# Fitting a helical minibinder to metalloproteinase inhibitor 2

The chemical problem at this site is to cover a surface that mixes hydrophobic side chains, exposed loop backbone and charged groups. Burying nonpolar surface is generally favorable, but polar groups that lose their water need new partners. The target is metalloproteinase inhibitor 2 (TIMP-2), a natural inhibitor of matrix metalloproteinases.

Target sequence: MGAAARSLRLALGLLLLATLLRPADACSCSPVHPQQAFCNADVVIRAKAVSEKEVDSGNDIYGNPIKRIQYEIKQIKMFKGPDKDIEFIYTAPSSAVCGVSLDVGGKKEYLIAGKAEGDGKMHITLCDFIVPWDTLSTTQKKSLNHRYQMGCECKITRCPMIPCYISSPDECLWMDWVTEKNINGHQAKFFACIKRSDGSCAWYRGAAPPKQEFLDIEDP

Starting binder: QSIIEIIKRNLRYYERELEEYEREGDPENAPMIAFHKAMIEISKEALRNPELREVWKEHYEAHQ

Modelled complex:
């Protein structure tokens, strides 16, 4: 057993120990394009957080109480979700378990995407699309009304390094990371992936595809 | 699905995306235009070069 082989085993042992010593409850999220976040969500709203409190949410399999944070919200607009206003949203008690911290009692408005859980309540995590309203681009704000929903028939595939591939015509490649090293880049800020009349998808900035291309490409 | 068919499908994708960026005419699209032009040229080279196709095949299979 050479010195190099012992050094390799020690290095591997230290790397494994480091992974075991990291908090098991650290929150980690895969980046998604804002359109995909909209399509994945059950509820998408513009709202203010009015107050917060800790609530009991039943017990885990060991009989320990499960705690959550309940945010009372004032809904300003519903983009996706049920017909009645959302009054409460729920999250984990800390960021270490993907809980979300919202500024309460102020003037700050948020875009909030979340899931309807089996208990009929709206739940949010740090991995959901939740941003201050005023950080959204004009294109993003307009897209929340109709364009993101129109694009939910398409798939947005993240390209973390080149080369990247589509497997079908209904995919758009999300390139912001490879072109800008920023997941909030040009495609995230200004583009939606929209289905053309021939069934393929493409990135469109601002306006919807031209009606002629959207309709007449299919009519040869 | 052969790697050649995958490269050809992606070449058509990059070509169509380039057309949309150029048709829009926004100067802020310039980095994306340059990127798509590069991807088109790399894809064409991969169609001509069997050794490059093997590298792409290994990359594709590793990232499925």
């Amino acid at each position: 057993m050479g010195a190099a082989a012992r050094s390799l085993r020690l290095a591997l042992g230290l790397l494994l120990l480091a992974t075991l010593l990291r908090p098991a409850d650290a929150c980690s999220c895969s980046p998604v394009h804002p359109q995909q976040a909209f399509c994945n969500a059950d509820v998408v709203i513009r709202a203010k957080a009015v107050s917060e409190k800790e609530v009991d949410s039943g017990n885990d399999i060991y009989g320990n109480p499960i705690k959550r944070i309940q945010y009372e919200i004032k809904q300003i607009k519903m983009f996706k979700g049920p017909d009645k206003d959302i009054e409460f949203i729920y999250t984990a008690p800390s960021s270490a378990v993907c809980g979300v911290s919202l500024d309460v009692g102020g003037k700050k408005e948020y875009l909030i995407a979340g899931k309807a859980e089996g208990d009929g309540k709206m739940h949010i995590t740090l991995c959901d699309f939740i941003v201050p309203w005023d950080t959204l681009s004009t294109t993003q704000k307009k897209s929340l009304n109709h364009r993101y929903q129109m694009g939910c028939e398409c798939k947005i595939t993240r390209c973390p390094m080149i080369p990247c591939y589509i497997s079908s015509p209904d995919e758009c490649l999300w390139m912001d990371w490879v072109t800008e090293k920023n997941i909030n880049g040009h495609q995230a800020k200004f583009f939606a992936c929209i289905k053309r009349s021939d069934g393929s998808c493409a990135w469109y900035r601002g306006a919807a595809p031209p009606k002629q291309e959207f309709l007449d490409i299919e009519d040869p | 699905q052969s790697i050649i068919e995958i490269i050809k499908r992606n070449l058509r994708y990059y070509e169509r995306e380039l057309e949309e960026y150029e048709r829009e005419g926004d100067p802020e699209n310039a980095p994306m235009i340059a990127f798509h032009k590069a991807m088109i040229e790399i894809s064409k080279e991969a169609l001509r070069n069997p050794e490059l196709r093997e590298v792409w095949k290994e990359h594709y299979e590793a990232h499925q």

All structures and binding effects here are computed rather than measured. The binder has three helices and 64 residues, so any three-digit residue number belongs to the target. Each variant is built on, and compared with, the best design so far, called the reference.

## Pro31Lys and His59Asn

Once Pro31Lys and His59Asn are made, the predicted interaction with the target is strengthened. In binder helix 2, Pro31 has no lasting partner, whereas Lys31 lies against target Thr179 and hydrogen bonds to its backbone. In helix 3, Asn59 gives up the histidine's hydrogen bond to the Pro163 backbone but touches both Pro163 and Tyr165.

Elsewhere, binder Glu20 loses its salt bridge to Arg196. The lysine's reach may outweigh these losses, though neither change is tested alone. Both are carried forward.

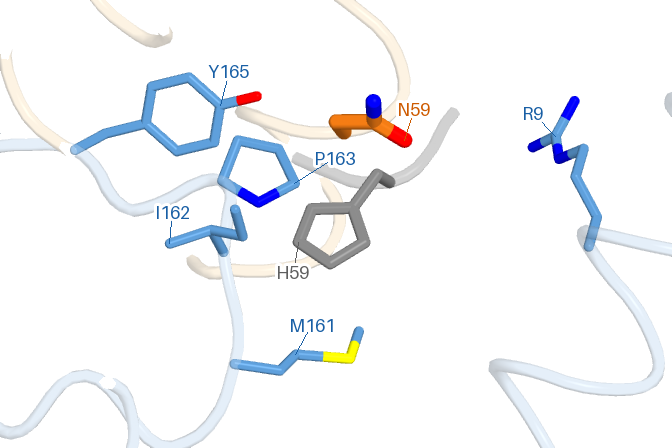
His59Asn near target Pro163 and Tyr165, with the old side chain gray, the new one orange and target residues blue. Dashes in these pictures mark polar contacts in a single prediction; some don't hold up in repeat predictions, and the text doesn't count them.

## Tyr13Phe

The Tyr13Phe variant is predicted to be a far weaker binder than the reference. In helix 1, either ring rests against target Ile166, Cys172 and Leu173, but only tyrosine can hydrogen bond to the Leu173 backbone. Binder Tyr21 also loses its bond to Gln187. Since the ring keeps its neighbors, the hydroxyl probably matters in this pose. Tyr13 stays.

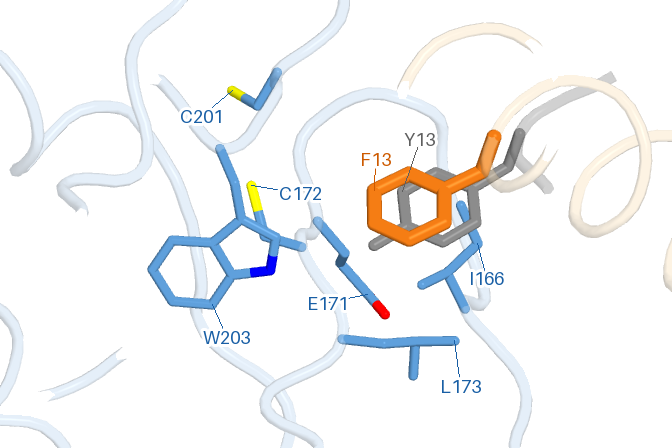
Tyr13Phe beside target Ile166, Cys172 and Leu173.

## Arg16Lys and Asn59Gln

With Arg16Lys and Asn59Gln in place, the binder is expected to hold the target more loosely. Arg16, in helix 1, lies along target Arg196 and forms salt bridges with Asp198 and Glu213. Lysine keeps only the Asp198 bridge while remaining near the positive charge of Arg196. Gln59 retains Pro163 but loses Tyr165. Either seemingly conservative change could be responsible, and neither is kept.

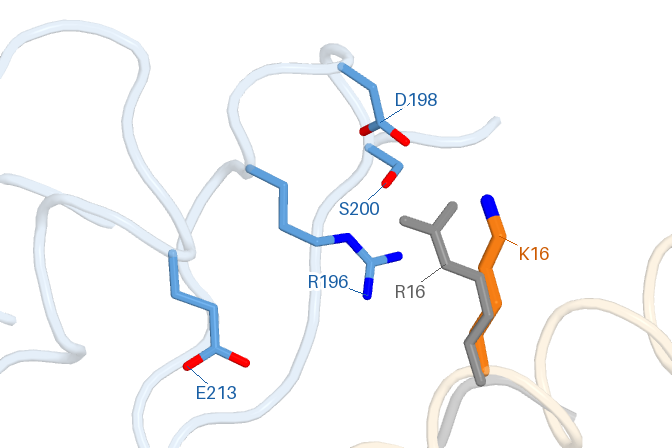
Arg16Lys among target Arg196, Asp198 and Glu213.

## Tyr14Met

Tyr14Met, compared with the reference, produces looser predicted binding. This helix 1 tyrosine hydrogen bonds to the backbone of target Cys164 and leans on Leu173, while methionine only grazes Leu173 and Met175. A flexible thioether seems a poor substitute for a rigid ring that positions a hydrogen bond donor. The reference stands.

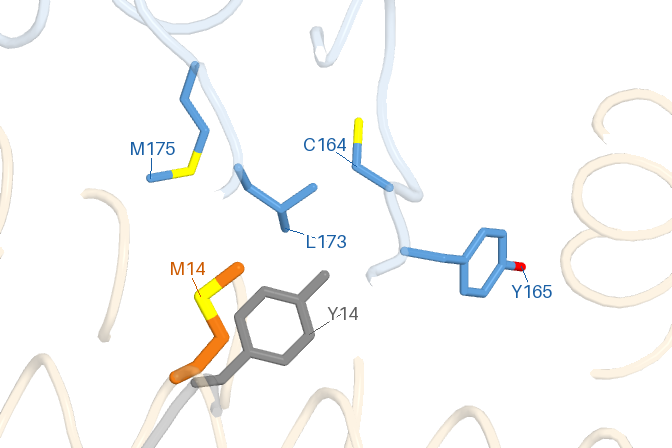
Tyr14Met near target Cys164, Leu173 and Met175.

## Tyr14Met and Gln64Thr

Carrying Tyr14Met and Gln64Thr, the binder is predicted to attach less firmly. Met14 again lacks the bond to target Cys164. At the binder's C-terminus, Gln64 hydrogen bonds to Ser167, which the shorter threonine scarcely reaches. Both changes remove a polar contact, which may explain the result, and both are dropped.

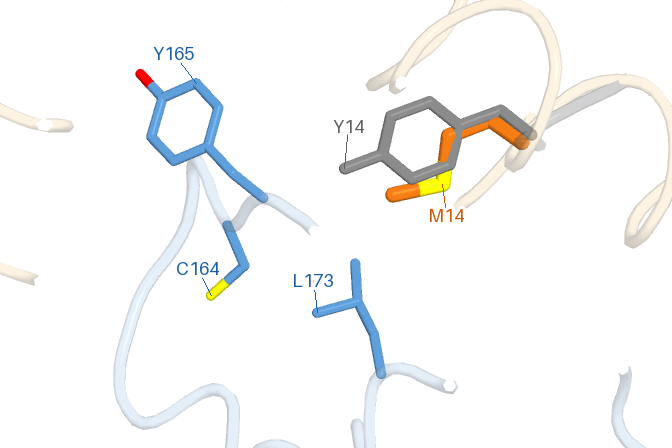
Tyr14Met in the double variant, with target Cys164, Tyr165 and Leu173.

## Arg16Asp, Lys31His and His63Met

The modelled interface after Arg16Asp, Lys31His and His63Met is plausibly far less stable. The binder cannot be placed reliably, so its new contacts are unknown.

In the reference, Arg16 pairs with target Asp198 and Glu213, while Lys31 and the helix 3 residue His63 bond to the backbones of Thr179 and Pro163, respectively. Aspartate could repel those acids, and methionine has no side-chain donor, but the separate effects are unresolved. None is kept.

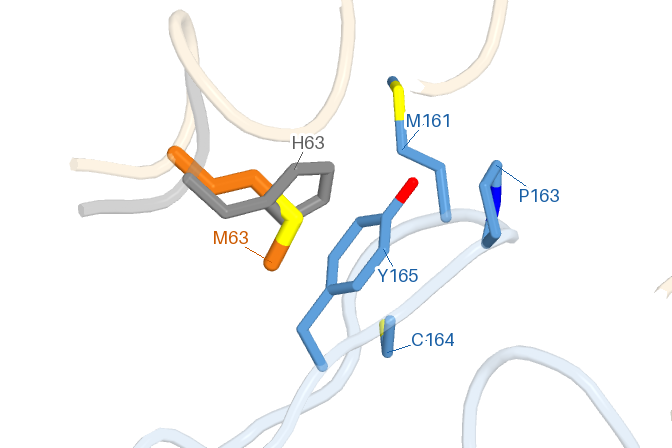
His63Met with target Met161, Pro163, Cys164 and Tyr165.

## Glu28Asp

Once Glu28Asp is made, the computed interaction is strengthened. Near the start of helix 2, either acid only brushes target His186, and elsewhere binder Met39 gains contact with Tyr165. The contacts at position 28 do not explain the improvement. Asp28 joins Lys31 and Asn59 in the reference.

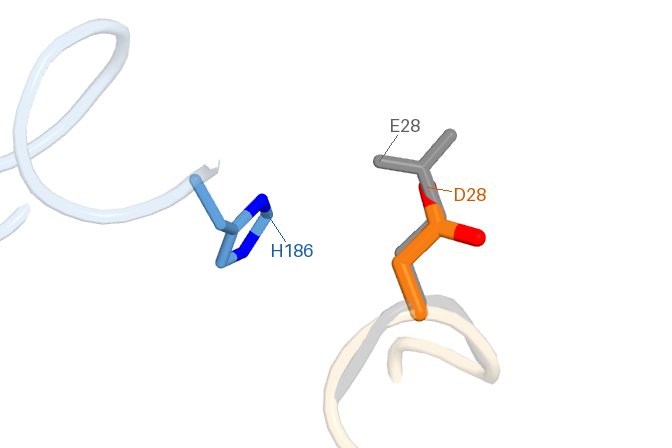
Glu28Asp beside target His186.

## Asn10Gln

The Asn10Gln variant is a weaker binder than the reference in the predictions. Asn10, in helix 1, touches target Tyr165 and hydrogen bonds to the Ile166 backbone. Glutamine keeps both contacts and adds a bond to the Cys164 backbone.

However, binder Tyr14 loses its own bond to Cys164, and Glu17 loses its bond to the Trp203 backbone. The longer amide may be competing with a neighbor in this setting. The change is not adopted.

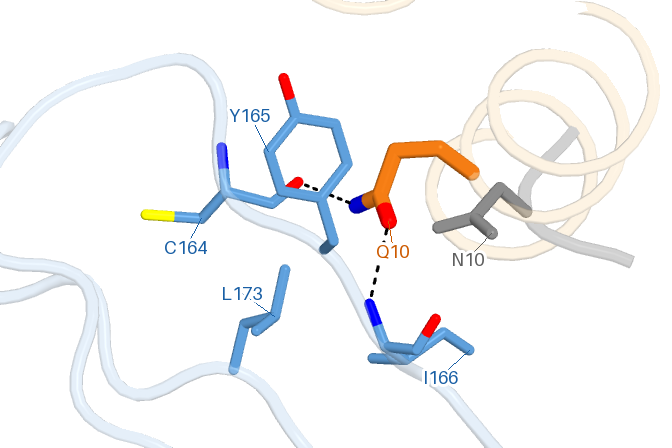
Asn10Gln alongside target Cys164, Tyr165 and Ile166.

## Arg9Lys, Asn10Leu and Tyr13Trp

With Arg9Lys, Asn10Leu and Tyr13Trp, the binder is expected to bind much more loosely. The original helix 1 residues hydrogen bond to the target backbone at Ser167, Ile166 and Leu173, respectively. Lys9 finds no stable partner, and Leu10 and Trp13 offer packing without those bonds.

Binder Arg16 also loses its bridge to Asp198. Stripping polar contacts from this helix is a likely cause, though no single change can be blamed. All are discarded.

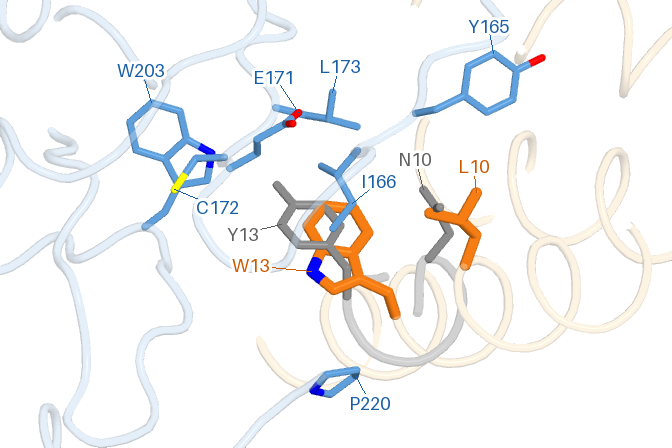
Tyr13Trp and Asn10Leu near target Tyr165, Ile166 and Leu173.

## Asn10Leu and Met32Lys

Asn10Leu with Met32Lys produces far looser computed binding than the reference, and no trustworthy bound arrangement emerges. Leucine cannot reproduce the amide's bond to target Ile166. Met32, in helix 2, normally nestles against Met175, Thr179 and Gln187, where a lysine might have to bury an unpaired charge. Either could contribute, and the reference is unchanged.

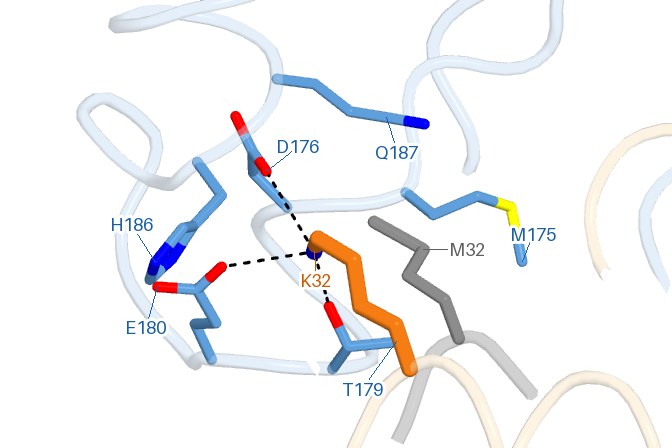
Met32Lys with target Met175, Thr179 and Gln187.

## Arg16Leu

Carrying Arg16Leu, the binder is predicted to attach less firmly. Leucine removes the like-charge pairing with target Arg196, but it hardly contacts that residue and cannot form a salt bridge with Asp198. The binder shifts, separating its Lys31 from close packing with Thr179 and its Met32 from Met175. Arginine's reach and salt bridge appear to be worth the nearby repulsion, and it stays.

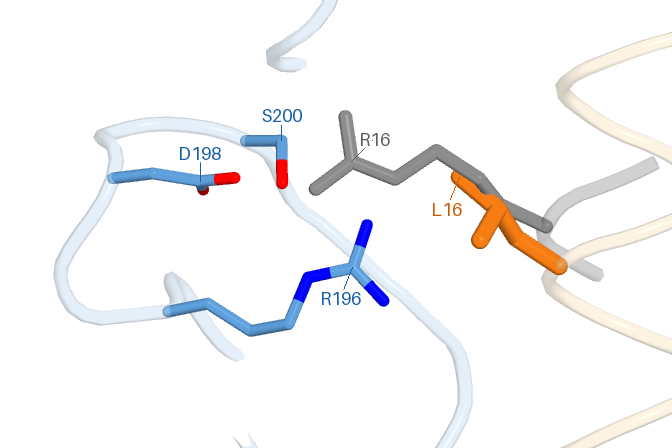
Arg16Leu near target Arg196, Asp198 and Ser200.

## Asn10Gln, Asp28Met and His63Gln

The modelled interface after Asn10Gln, Asp28Met and His63Gln is plausibly more stable. Where Asp28 only skims target His186, Met28 settles against His186, Phe190 and Arg205, a surface that suits a long nonpolar chain. Gln10 and Gln63 preserve their predecessors' bonds to the Ile166 and Pro163 backbones, and both still touch Tyr165.

The binder also moves. Its Glu17 and Glu20 gain salt bridges to Arg196 and its Lys31 meets Glu180, while Tyr13 loses its bond to Leu173. Met28 is a tempting explanation, especially as Asn10Gln alone is unfavorable, but no variant isolates it. All three changes enter the reference.

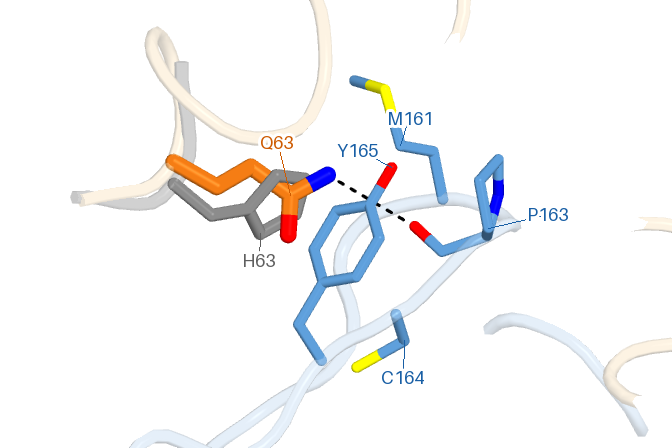
His63Gln near target Pro163 and Tyr165, with the old binder superimposed on the new pose.

## Glu58Asp

Once Glu58Asp is made, the predicted interaction is about the same as in the reference. Neither acid at this helix 3 position makes a persistent target contact, and shortening the side chain while keeping its charge seems to be tolerated. The reference retains Glu58.

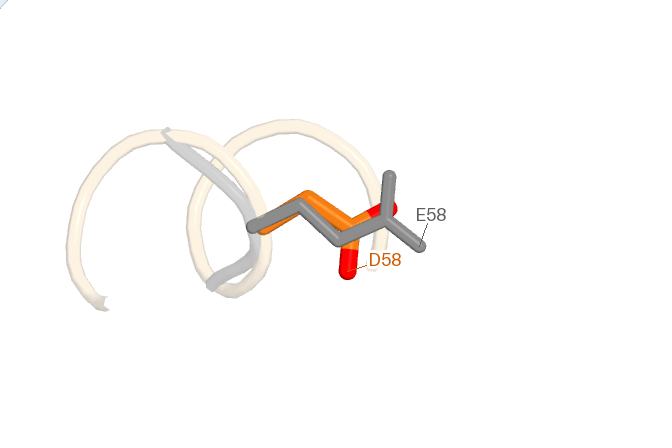
Glu58Asp, with the old binder overlaid on the new pose and no target residue near enough to draw.

## Tyr13Phe, Asn59Trp and Tyr60Trp

The variant with Tyr13Phe, Asn59Trp and Tyr60Trp is predicted to be a much weaker binder. Phe13 keeps the contacts with target Ile166 and Leu173, and this time there is no Tyr13 hydrogen bond to lose.

In helix 3, Asn59 now bonds to the Pro163 backbone and to Tyr165, whereas Trp59 merely rests on Pro163. Trp60 stays against Tyr165 and adds a backbone hydrogen bond, but binder Gln63 loses its bond to Pro163. The bulky indoles may disrupt this polar network, although Phe13 could also contribute. None is carried forward.

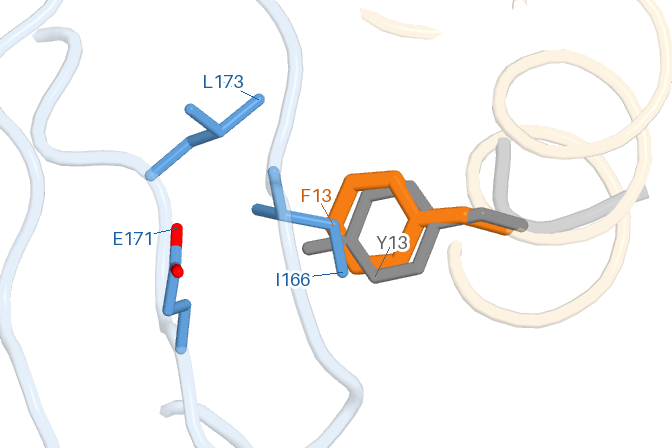
Tyr13Phe in the triple variant, near target Ile166, Glu171 and Leu173.

## Met39Ile and Glu58Lys

With Met39Ile and Glu58Lys, the binder is expected to hold the target far more loosely. Met39, in helix 2, spans target Ile162 and Pro163, while the shorter, branched isoleucine reaches only Ile162. The pose changes, and binder Met32 loses Met175 and Phe191. Position 58 has no regular target partner with either charge, but that does not rule out an effect of the reversal. Both changes are dropped.

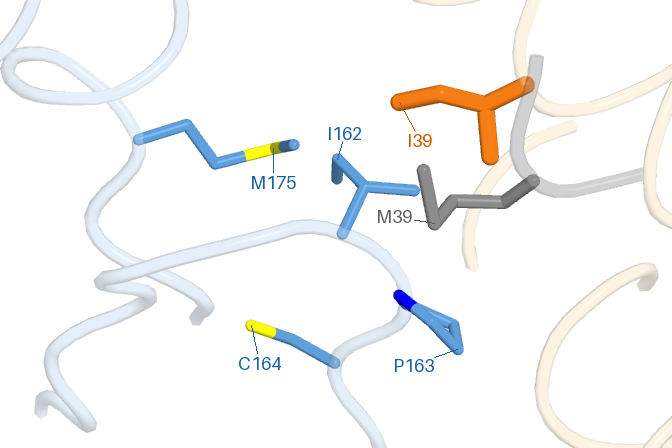
Met39Ile beside target Ile162 and Pro163.

## Tyr14Phe and Glu58Val

Tyr14Phe with Glu58Val produces looser predicted binding than the reference. Phe14 lies against target Leu173 and Met175 but cannot bond to the Cys164 backbone. Val58, like the glutamate, makes no lasting contact. As the binder repositions, its Gln10 loses the Ile166 bond and its Glu17 the Arg196 bridge. The missing hydroxyl and the missing charge are both candidate causes, and neither change is kept.

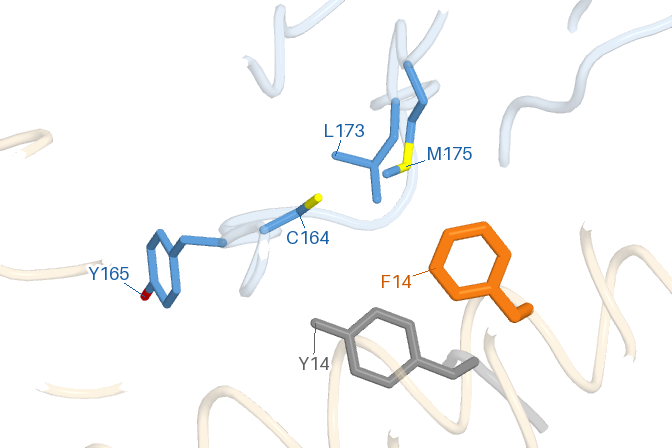
Tyr14Phe among target Cys164, Leu173 and Met175.

## Glu58Gln

Carrying Glu58Gln alone, the binder is predicted to attach much less firmly. Neither residue consistently touches the target, yet the binder shifts, its Tyr14 loses the Cys164 bond and its Lys31 loses a salt bridge to Glu180. Direct contacts at position 58 cannot explain this. Since aspartate is tolerated, the negative charge may matter indirectly. Glu58 stays.

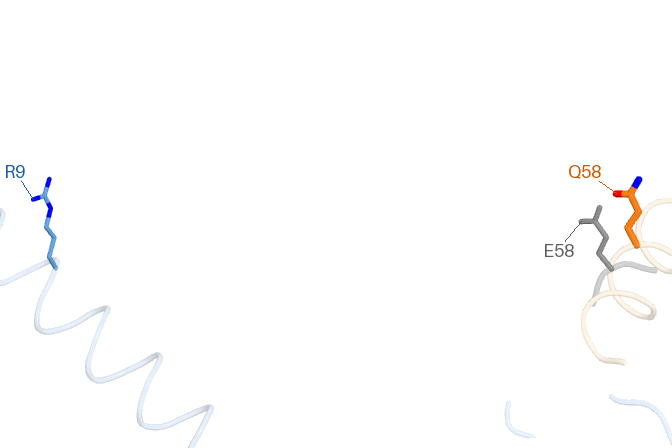
Glu58Gln with the target's Arg9.

## Tyr14Phe and Asn59Leu

The modelled interface after Tyr14Phe and Asn59Leu is plausibly much less stable. Phe14 again trades the bond to target Cys164 for contact with Leu173 and Met175. Leu59 touches Pro163 but forfeits the asparagine's bonds to Pro163 and Tyr165.

In the altered pose, binder Tyr13 regains its Leu173 bond, while Gln10 loses its bond to Ile166. Side chains of similar size apparently cannot stand in for the polar groups, though the cost cannot be divided between the changes. The reference is retained.

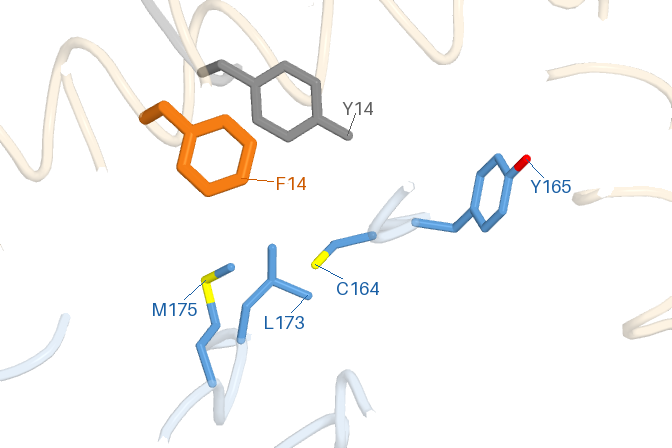
Tyr14Phe, from the variant with Asn59Leu, near target Cys164, Tyr165, Leu173 and Met175.

## The resulting design

The best design comes from the Asn10Gln, Asp28Met and His63Gln variant. Relative to the start, it carries Asn10Gln, Glu28Met, Pro31Lys, His59Asn and His63Gln. Its predicted binding is far better, and its interface is modelled with confidence.

Final sequence: QSIIEIIKRQLRYYERELEEYEREGDPMNAKMIAFHKAMIEISKEALRNPELREVWKENYEAQQ

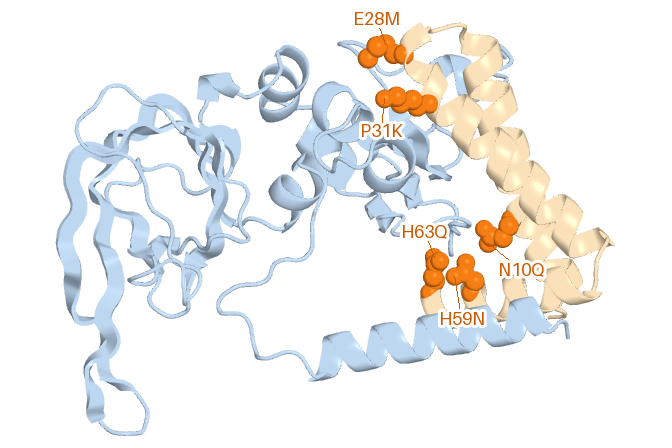
The final complex, with the target pale blue, the binder pale orange and side chains that differ from the start as orange spheres.

## What this target wants from a binder

The predictions favor hydrogen-bonding side chains along the target loop from Pro163 to Ile166. Binder Tyr14 and the amides at positions 10, 59 and 63 engage its backbone, while Trp56 and Tyr60 cover Tyr165. The preferred amide length at position 10 may depend on the accompanying changes. Tyrosine is also favored at 13, although its hydrogen bond depends on the pose.

Helix 2 supplies much of the nonpolar contact, through flexible methionines at 28, 32 and 39 and the ring of Phe35, which is never varied. Around these, the favored design matches charges: binder Arg16 with target Asp198, Glu17 and Glu20 with Arg196, Asp26 with Arg205, and Lys31 with Glu180. An acid is preferred at binder position 58 despite its lack of a direct partner.

The predictions argue against replacing Arg16, neutralizing position 58, or trading backbone-binding hydroxyls and amides for purely hydrophobic groups. Lysine at 32, isoleucine at 39 and tryptophans at 59 and 60 also look risky, though that evidence comes only from combined changes.